# Reading a nanobody's interface with a putative Se/S carrier domain

The starting design is a 118-residue nanobody (VHH) modelled against a putative Se/S carrier protein-like domain-containing protein from Bacillota. Every structure and binding outcome here is a prediction, with no affinity experiment behind it.

Target: MINQEELYIIVFESTHHAIAGEKIFKESNYKFDVIPTPREITHSCGLSIRFHKDKLNDVKMKMAEGNILIKGIYEIQKIDKDKIIHQVG

Starting nanobody: QVQLVQSGGGLVQAGGSLRLSCAASVRLSRIIWMGWYRQAPGKQRELVADIFLGGYELYADSGKGRFTISRDNAKNTVYLQMNRLKPEDTAVYYCHAFGRGGGAGNAWGQGTQVTVSS

In silico complex, binder last:
């Protein structure tokens, strides 16, 4: 069975913004992980937040409301043991 | 700071169409998502539609099936095509962009009135 958990990664302009973003996720009770930014995503700070696709609209609204500066949003899709990452935003 | 210049809008009969335009002062590759919000008198500002850098589109239920967001990267412009307009669509429409890099953060257009008469 192929694991098809649909996840997004939000990548921040700086560590300061990653920490502020994490605080917002906690305060909003979103399910998330703080992860090292995947190597495939360059030119970013080393911390990212991983969350499920169904929260995208809520998350983007919270980032905008809090003026949390982000570099991009990426989709992770696992197919067998491979990982595919591409930019959503 | 990204600057947004809105055009389009105006008065239209119910059932008609309008196309809103929003031009950004930077390349659209510098914008993570861009789209439209609207605000009717006495109501909260609400999302209408967004388009993300990667092409993903989000639509609010109120305009789903009637509204289409699109972009022209050469003109740094995003469009909202609004079809089968209803009096309930009457509002001030605001372009919004959330940029990255040197243009990071929120940017808002000045707003344009859309009025749908019966």
């Amino acid at each position: 069975m192929i694991n098809q958990e649909e996840l997004y990664i939000i990548v921040f302009e700086s560590t300061h913004h990653a920490i502020a973003g994490e605080k917002i996720f906690k305060e909003s009770n979103y399910k998330f992980d703080v992860i090292p930014t995947p190597r495939e995503i360059t030119h970013s700070c080393g911390l990212s937040i991983r969350f499920h696709k169904d929260k995208l609209n809520d998350v983007k609204m919270k980032m905008a409301e809090g003026n949390i500066l982000i570099k991009g949003i990426y989709e992770i899709q696992k197919i067998d043991k491979d990982k595919i990452i591409h930019q959503v935003g | 700071q990204v600057q947004l210049v809105q055009s389009g809008g105006g008065l239209v009969q119910a059932g008609g169409s309008l196309r809103l335009s929003c031009a950004a002062s930077v390349r659209l590759s510098r914008i993570i998502w861009m789209g439209w919000y609207r605000q009717a008198p006495g109501k909260q500002r609400e999302l209408v539609a967004d388009i993300f850098l990667g092409g993903y589109e989000l639509y609010a239920d109120s305009g789903k099936g009637r509204f289409t967001i699109s972009r022209d990267n050469a003109k740094n412009t995003v469009y909202l095509q609004m079809n089968r307009l209803k009096p309930e669509d009457t509002a001030v429409y605001y372009c919004h962009a959330f940029g990255r890099g040197g243009g990071a953060g929120n940017a808002w257009g000045q707003g344009t009135q859309v009025t749908v008469s019966s």

Numbering runs sequentially along each chain rather than following an antibody scheme.

The nanobody covers a target helix, the loop after it and the neighbouring strands. In CDR1, Ile32 and Trp33 rest on target Ile70 and Ile73. In CDR2, Asp50 forms a salt bridge with target Lys60, Phe52 lies against target Leu56, Lys60 and Val88, and Gly54 pairs backbones with that valine. CDR3 reaches target Glu13, Ala64 and Leu69 through Lys71.

Each step mutates the reference, meaning the best design so far.

## CDR2 and CDR3 across the helix and strands

Step 1 combines Asp50→Leu and Arg100→Lys. Basically, the pair pushes predicted binding far downward, and no reliable pose emerges. Leucine cannot replace Asp50's salt bridge to target Lys60. Lysine keeps Arg100's charge but may not reproduce its hydrogen bond to the backbone of target Lys71. Either could be responsible.

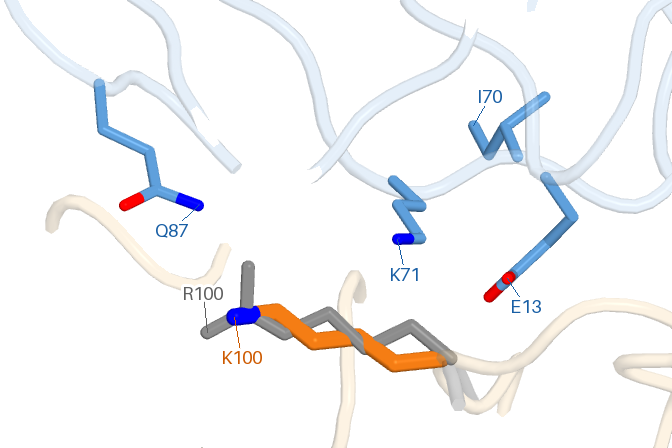
Arg100→Lys overlaid on the earlier pose, with the old side chain gray, the new one orange, and target Glu13, Ile70, Lys71 and Gln87 blue. These views use one predicted model apiece and draw its polar contacts as dashes; only those that persist from model to model count as bonds in the text.

Step 2 is Leu53→Ser with Tyr56→Lys. In silico, affinity improves over the reference, so both mutations carry forward. Leu53 lay against target Gln87 and Gly89, whereas serine only grazes that strand. Tyr56 rested on target Leu56; lysine keeps that contact, adds target Val88 and Tyr8, and hydrogen-bonds to the tyrosine. Its long stem and polar tip plausibly suit this mixed surface, despite the like charge of nearby target Lys53. In CDR3, Gly101 gains a backbone hydrogen bond to target Ile70, while Ala104 leaves target Leu69. The credit can't be divided between the mutations.

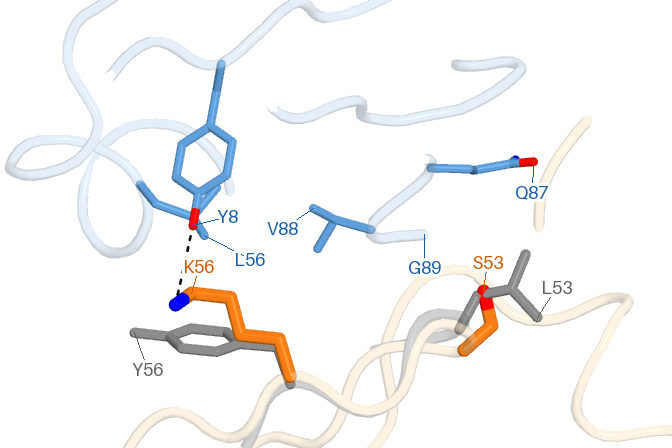
Tyr56→Lys and Leu53→Ser beside target Tyr8, Leu56, Gln87, Val88 and Gly89.

Step 3 is Phe98→Leu. With this mutation, the complex is predicted to form less readily. The ring spanned target Ala64 and Ile70, but leucine reaches only Ile70. Binder Trp33 picks up that isoleucine, while Ile32 loses target Ile73 and Lys56 loses target Val88. The patch seems to need size as well as hydrophobicity.

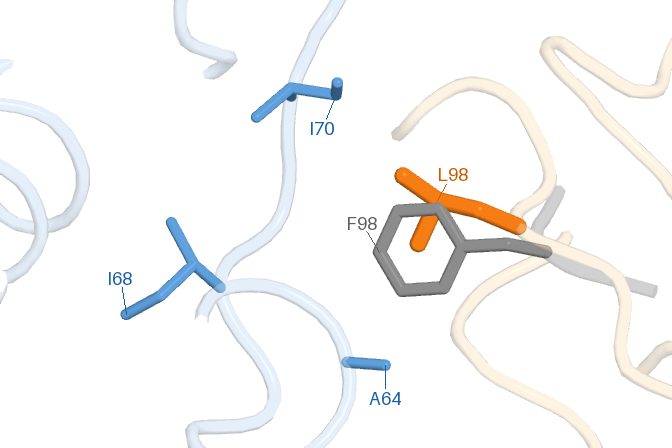
Phe98→Leu near target Ala64, Ile68 and Ile70.

## CDR1 and the far end of CDR3

Step 4 pairs Ile32→Tyr with Asn106→Tyr. Predicted binding strength shrinks sharply, and the model cannot settle on a placement. Ile32 sat against target Ile70, Ile73 and Gly89, while Asn106 brushed target Ala64 and Asn67. A bulky ring might crowd either site.

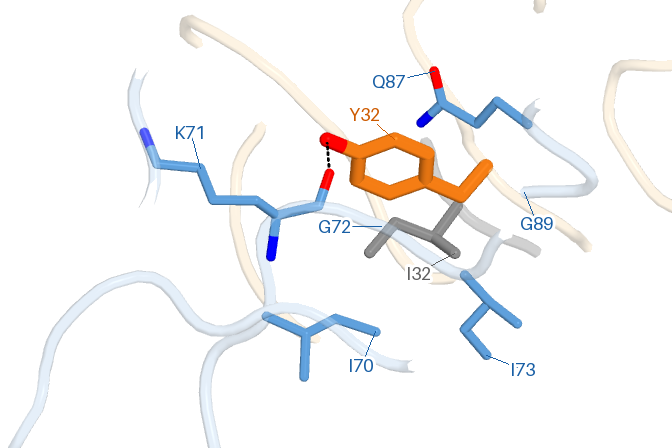
Ile32→Tyr among target Ile70, Ile73 and Gly89.

Step 5 pairs Ile32→Thr with Ser53→Asn. We'd expect binding far weaker than the reference's, again without a dependable pose. Threonine is branched like isoleucine but smaller and polar, so it may cover the target's isoleucines poorly. Ser53 had only glancing contact with target Val88 and Gly89, though asparagine could bring trouble of its own.

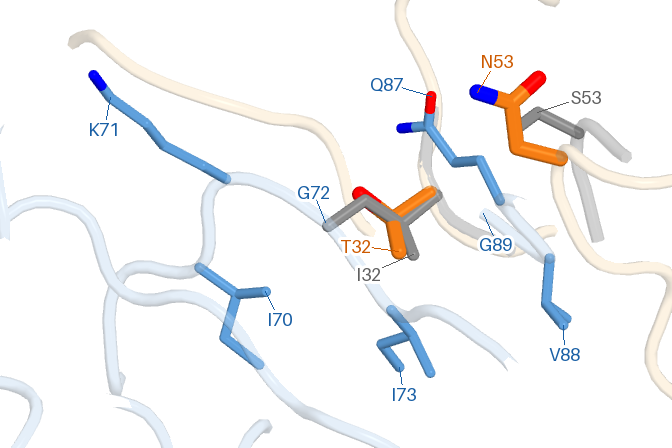
Ile32→Thr and Ser53→Asn overlaid on the earlier pose, near target Ile70, Ile73, Val88 and Gly89.

Step 6 is Gly105→Pro. Mutated this way, the nanobody is predicted to bind more strongly, and it becomes the reference. Glycine had no lasting contact, whereas the proline ring settles against target Asn67 and Leu69. Proline also restricts the backbone, which may help hold CDR3 in shape. Framework Tyr37 loses target Met61, apparently an affordable trade.

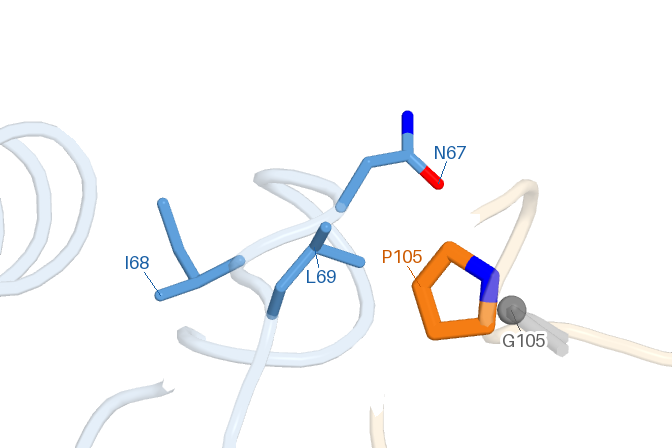
Gly105→Pro beside target Asn67, Ile68 and Leu69.

## The helix-facing end of CDR2, and position 30

Step 7 combines Glu57→Pro and Leu58→Asn. Basically, these push computed binding steeply downward. Binder position 57 has no steady contact before or after. Leu58 covered target Leu56, Asn57 and Lys60; asparagine offers just a hydrogen bond to target Asn57. Lys56 also slips off target Leu56, while Tyr37 regains target Met61. Lost packing and backbone strain from proline are both candidates.

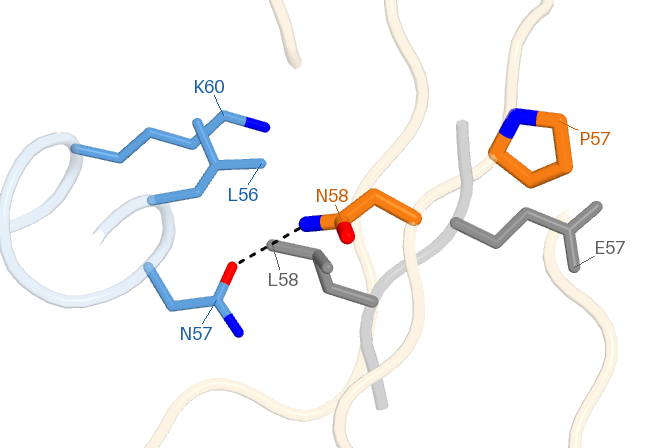
Leu58→Asn and Glu57→Pro near target Leu56, Asn57 and Lys60.

Step 8 is Arg30→Ser. In silico, affinity is on par with the reference, which stays unchanged. Neither side chain makes steady contact with the target, so the lost charge and length seem to matter little.

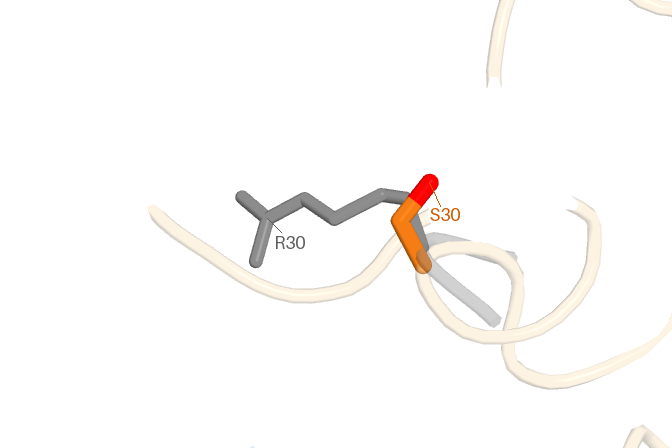
Arg30→Ser, with no target residue close enough to draw.

Step 9 joins Arg30→Ser to Leu58→Asn. The complex is predicted to form about as readily, and neither mutation is kept. Ser30 stays clear of the target, and Asn58 only skims target Asn57 and Lys60. Asp50's packing on target Lys60 goes, as does Lys56's on target Leu56 and Val88. Possibly compensating, Lys56 forms a salt bridge with target Glu75, Phe52 reaches target Ile73, and Leu47 meets target Asn57.

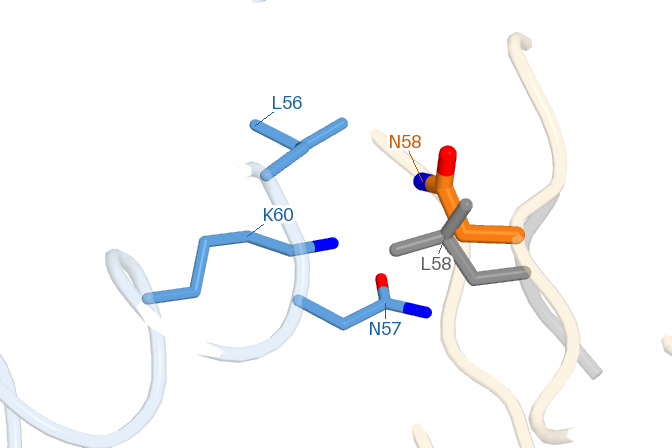
Leu58→Asn against target Leu56, Asn57 and Lys60.

Step 10 is Leu58→Asn alone. Modelled binding strength persists at about the same level, so the reference stands. Asparagine trades leucine's packing for a hydrogen bond to target Asn57. Asp50 and Lys56 shed the same packing as in step 9, the salt bridge to target Glu75 reappears, and Phe52 adds target Ile73 and Gly89. This tolerance points to Pro57, alone or in combination, as the problem in step 7.

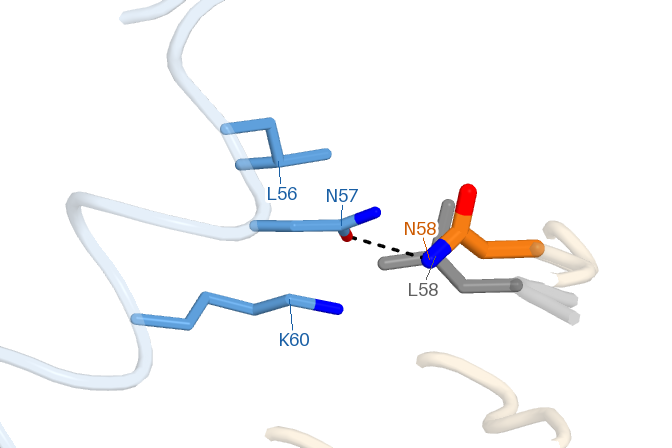
Leu58→Asn alongside target Leu56, Asn57 and Lys60.

## Around the target's Lys60 and its 67–71 stretch

Step 11 is Arg100→Gly with Pro105→Ala. We'd expect much weaker binding than the reference's. Glycine gives up the hydrogen bond to target Lys71 and merely brushes target Glu13 and Ile70. Alanine loses target Asn67 and hardly reaches target Leu69. Gly101's bond to target Ile70 and Ile32's contact with target Ile73 also go. CDR3 probably loosens on both sides.

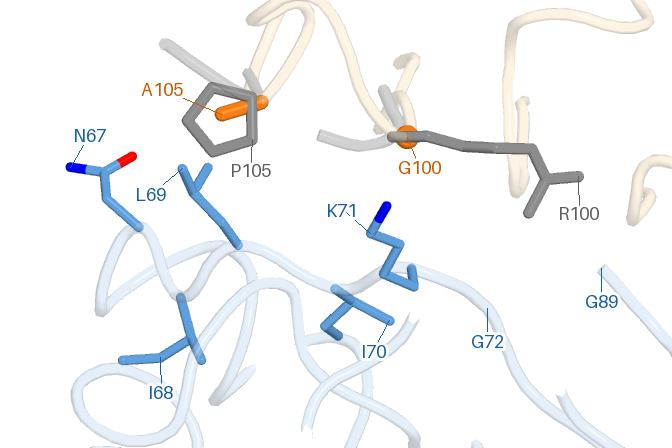
Arg100→Gly and Pro105→Ala along target Asn67 through Gly72.

Step 12 is Phe52→Leu with Arg100→Leu. So mutated, the nanobody is predicted to bind less strongly. Leu52 keeps target Lys60 and Val88 but swaps target Leu56 for Gly89. Leu100 makes no steady contact, and Gly101 loses its hydrogen bonds to target Glu13 and Ile70. Lys56 leaves target Val88, while Leu47 gains target Met61. The larger disturbance is in CDR3, though this pair can't assign the cost.

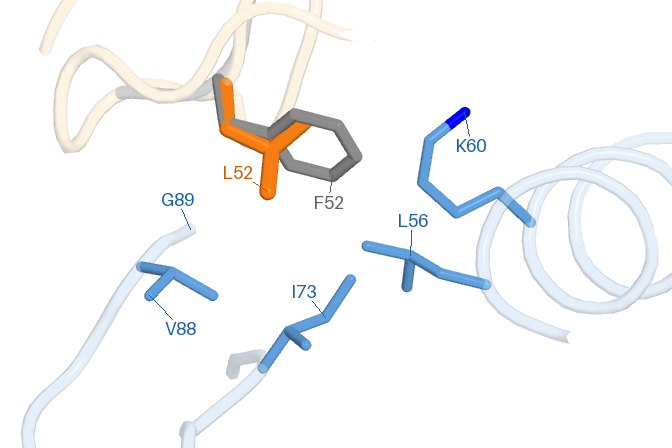
Phe52→Leu among target Leu56, Lys60, Ile73, Val88 and Gly89.

Step 13 combines Asp50→Asn and Phe98→Asp. Basically, predicted binding plunges, with no trustworthy pose. Asparagine keeps aspartate's shape but lacks the charge that pairs with target Lys60. Asp98 would put a charge where the ring covered target Met63, Ala64 and Ile70. Both look chemically costly.

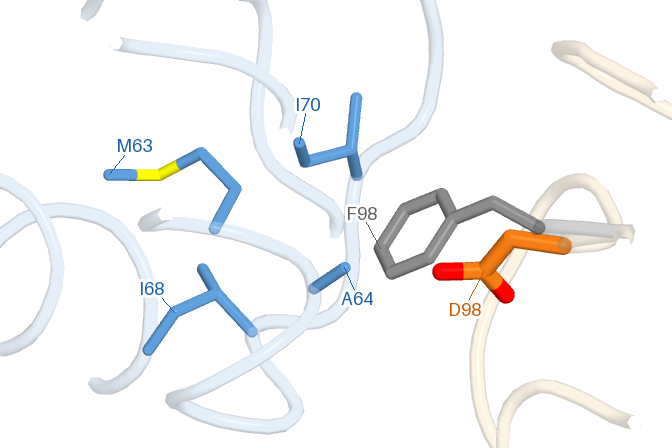
Phe98→Asp overlaid on the earlier pose, near target Met63, Ala64, Ile68 and Ile70.

Step 14 combines Asp50→Ser and Gly101→Asn. In silico, affinity falls far below the reference, and the placement is uncertain. Serine is short and neutral, so it cannot form the salt bridge to target Lys60. Gly101 bonded through its backbone to target Glu13 and Ile70, an arrangement a side chain might disturb.

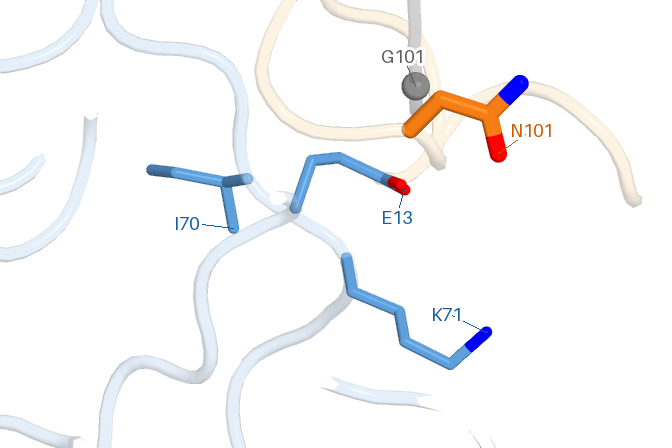
Gly101→Asn overlaid on the earlier pose, near target Glu13, Ile70 and Lys71.

Step 15 is Asp50→Glu with Asn106→Val. The complex is predicted to form far less readily, and no convincing pose appears. Glutamate retains the charge but may be too long to meet target Lys60 properly. Asn106 had come to hydrogen-bond with target Asn67 and the backbone of Ala64, which valine's side chain cannot do. Either change might account for the drop.

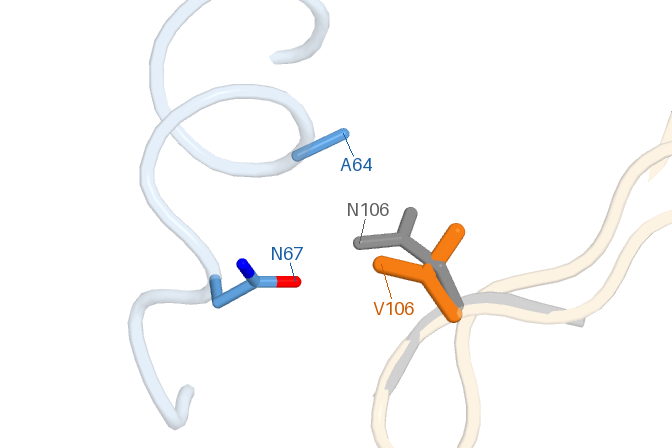
Asn106→Val overlaid on the earlier pose, beside target Ala64 and Asn67.

## The tip of CDR3

Step 16 is Gly101→Asn alone. Predicted binding strength roughly holds, and the reference keeps its glycine. Asparagine makes no steady contact, so the bonds to target Glu13 and Ile70 vanish; the contacts don't explain why that costs so little. The result makes Asp50→Ser the likelier cause in step 14.

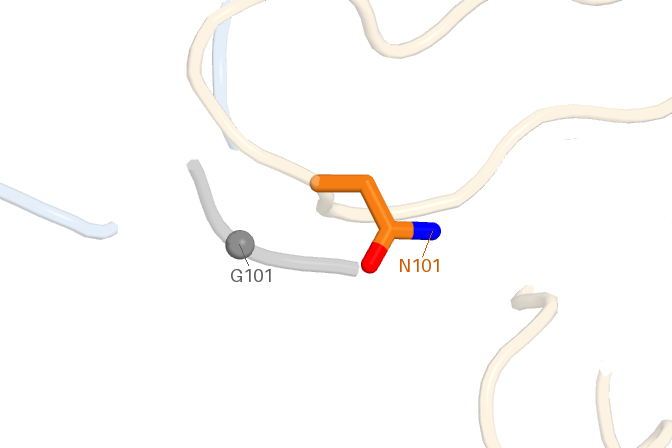
Gly101→Asn with the old binder overlaid on the new pose and no target residue close enough to draw.

Step 17 pairs Arg100→Phe with Gly102→Tyr. We'd expect binding far weaker than the reference's. Arg100's bond to target Lys71 and Gly102's light touch on target Leu69 disappear, and neither ring finds a stable partner. Gly101 loses its hydrogen bonds, and Ile32 leaves target Ile73. The added bulk may reshape the loop.

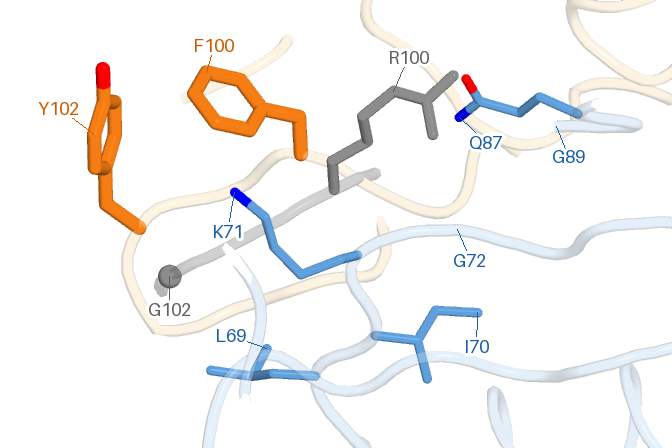
Arg100→Phe and Gly102→Tyr near target Leu69, Ile70, Lys71 and Gly72.

Step 18 is Arg100→Ile. With this mutation, the nanobody is predicted to bind less strongly. Isoleucine's side chain cannot hydrogen-bond to the backbone of target Lys71 and finds no steady packing instead. Gly101's bonds go too, but step 16 tolerated that, so arginine's own interaction is probably the more important loss.

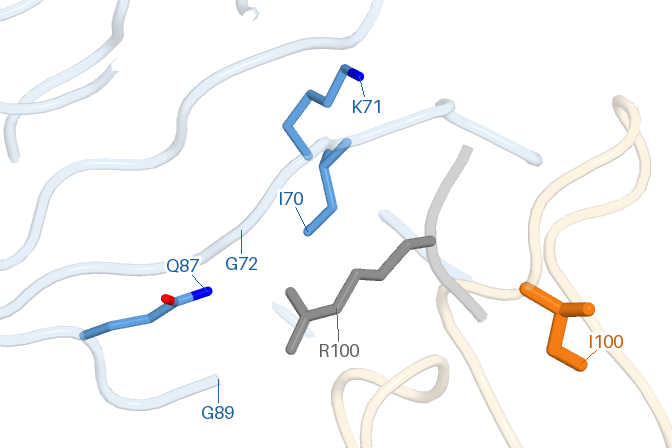
Arg100→Ile near target Ile70, Lys71, Gly72 and Gln87.

Step 19 is Arg100→Leu. Basically, it pushes predicted binding downward. Leucine drops the bond to target Lys71, gains no lasting contact, and leaves Gly101 detached from target Glu13 and Ile70. Since leucine and isoleucine branch differently yet fare alike, the missing polar tip is a likelier explanation than branching. This mutation could also account for step 12 by itself.

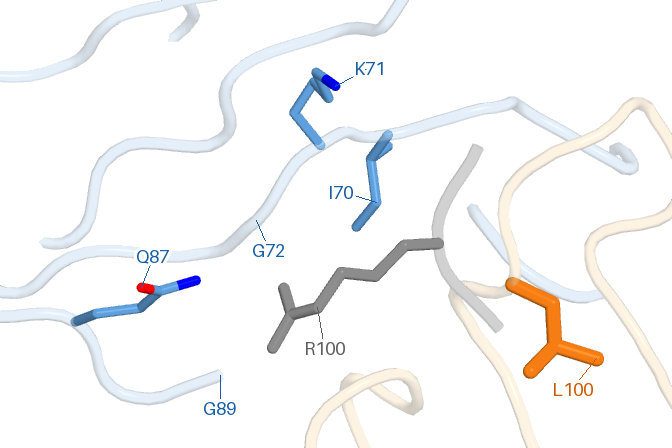
Arg100→Leu near target Ile70, Lys71, Gly72 and Gln87.

## What the target wants

The best design comes from step 6 and carries Leu53→Ser, Tyr56→Lys and Gly105→Pro. Its predicted binding is far better than the starting design's, and its interface is modelled with confidence.

Final nanobody: QVQLVQSGGGLVQAGGSLRLSCAASVRLSRIIWMGWYRQAPGKQRELVADIFSGGKELYADSGKGRFTISRDNAKNTVYLQMNRLKPEDTAVYYCHAFGRGGGAPNAWGQGTQVTVSS

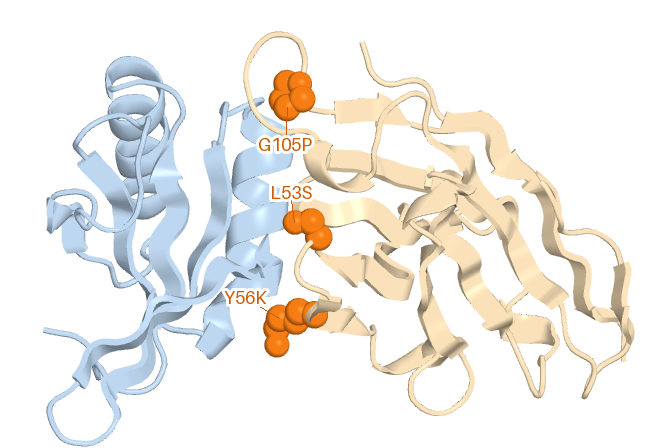
The final complex, with the target pale blue, the nanobody pale orange, and side chains that differ from the start as orange spheres.

The predictions favor a large hydrophobic ring at binder position 98 over target Met63, Ala64 and Ile70, arginine at 100 to reach the backbone of target Lys71, and proline at 105 against target Asn67 and Leu69. Single mutations support each of these, and Ser53 with Lys56 is favored as a pair.

Paired mutations suggest keeping a short acidic side chain at 50 for target Lys60, a branched hydrophobic one at 32 for target Ile70 and Ile73, and a hydrogen-bonding amide at 106. Trp33 and Gly54 also sit in the interface but are untested, and the need for a ring at 52 remains open.

There is room for serine at 30 and asparagine at 58 or 101. The predictions argue against shrinking Phe98, putting a hydrophobic residue at 100 and, less directly, replacing Asp50 or introducing proline at 57.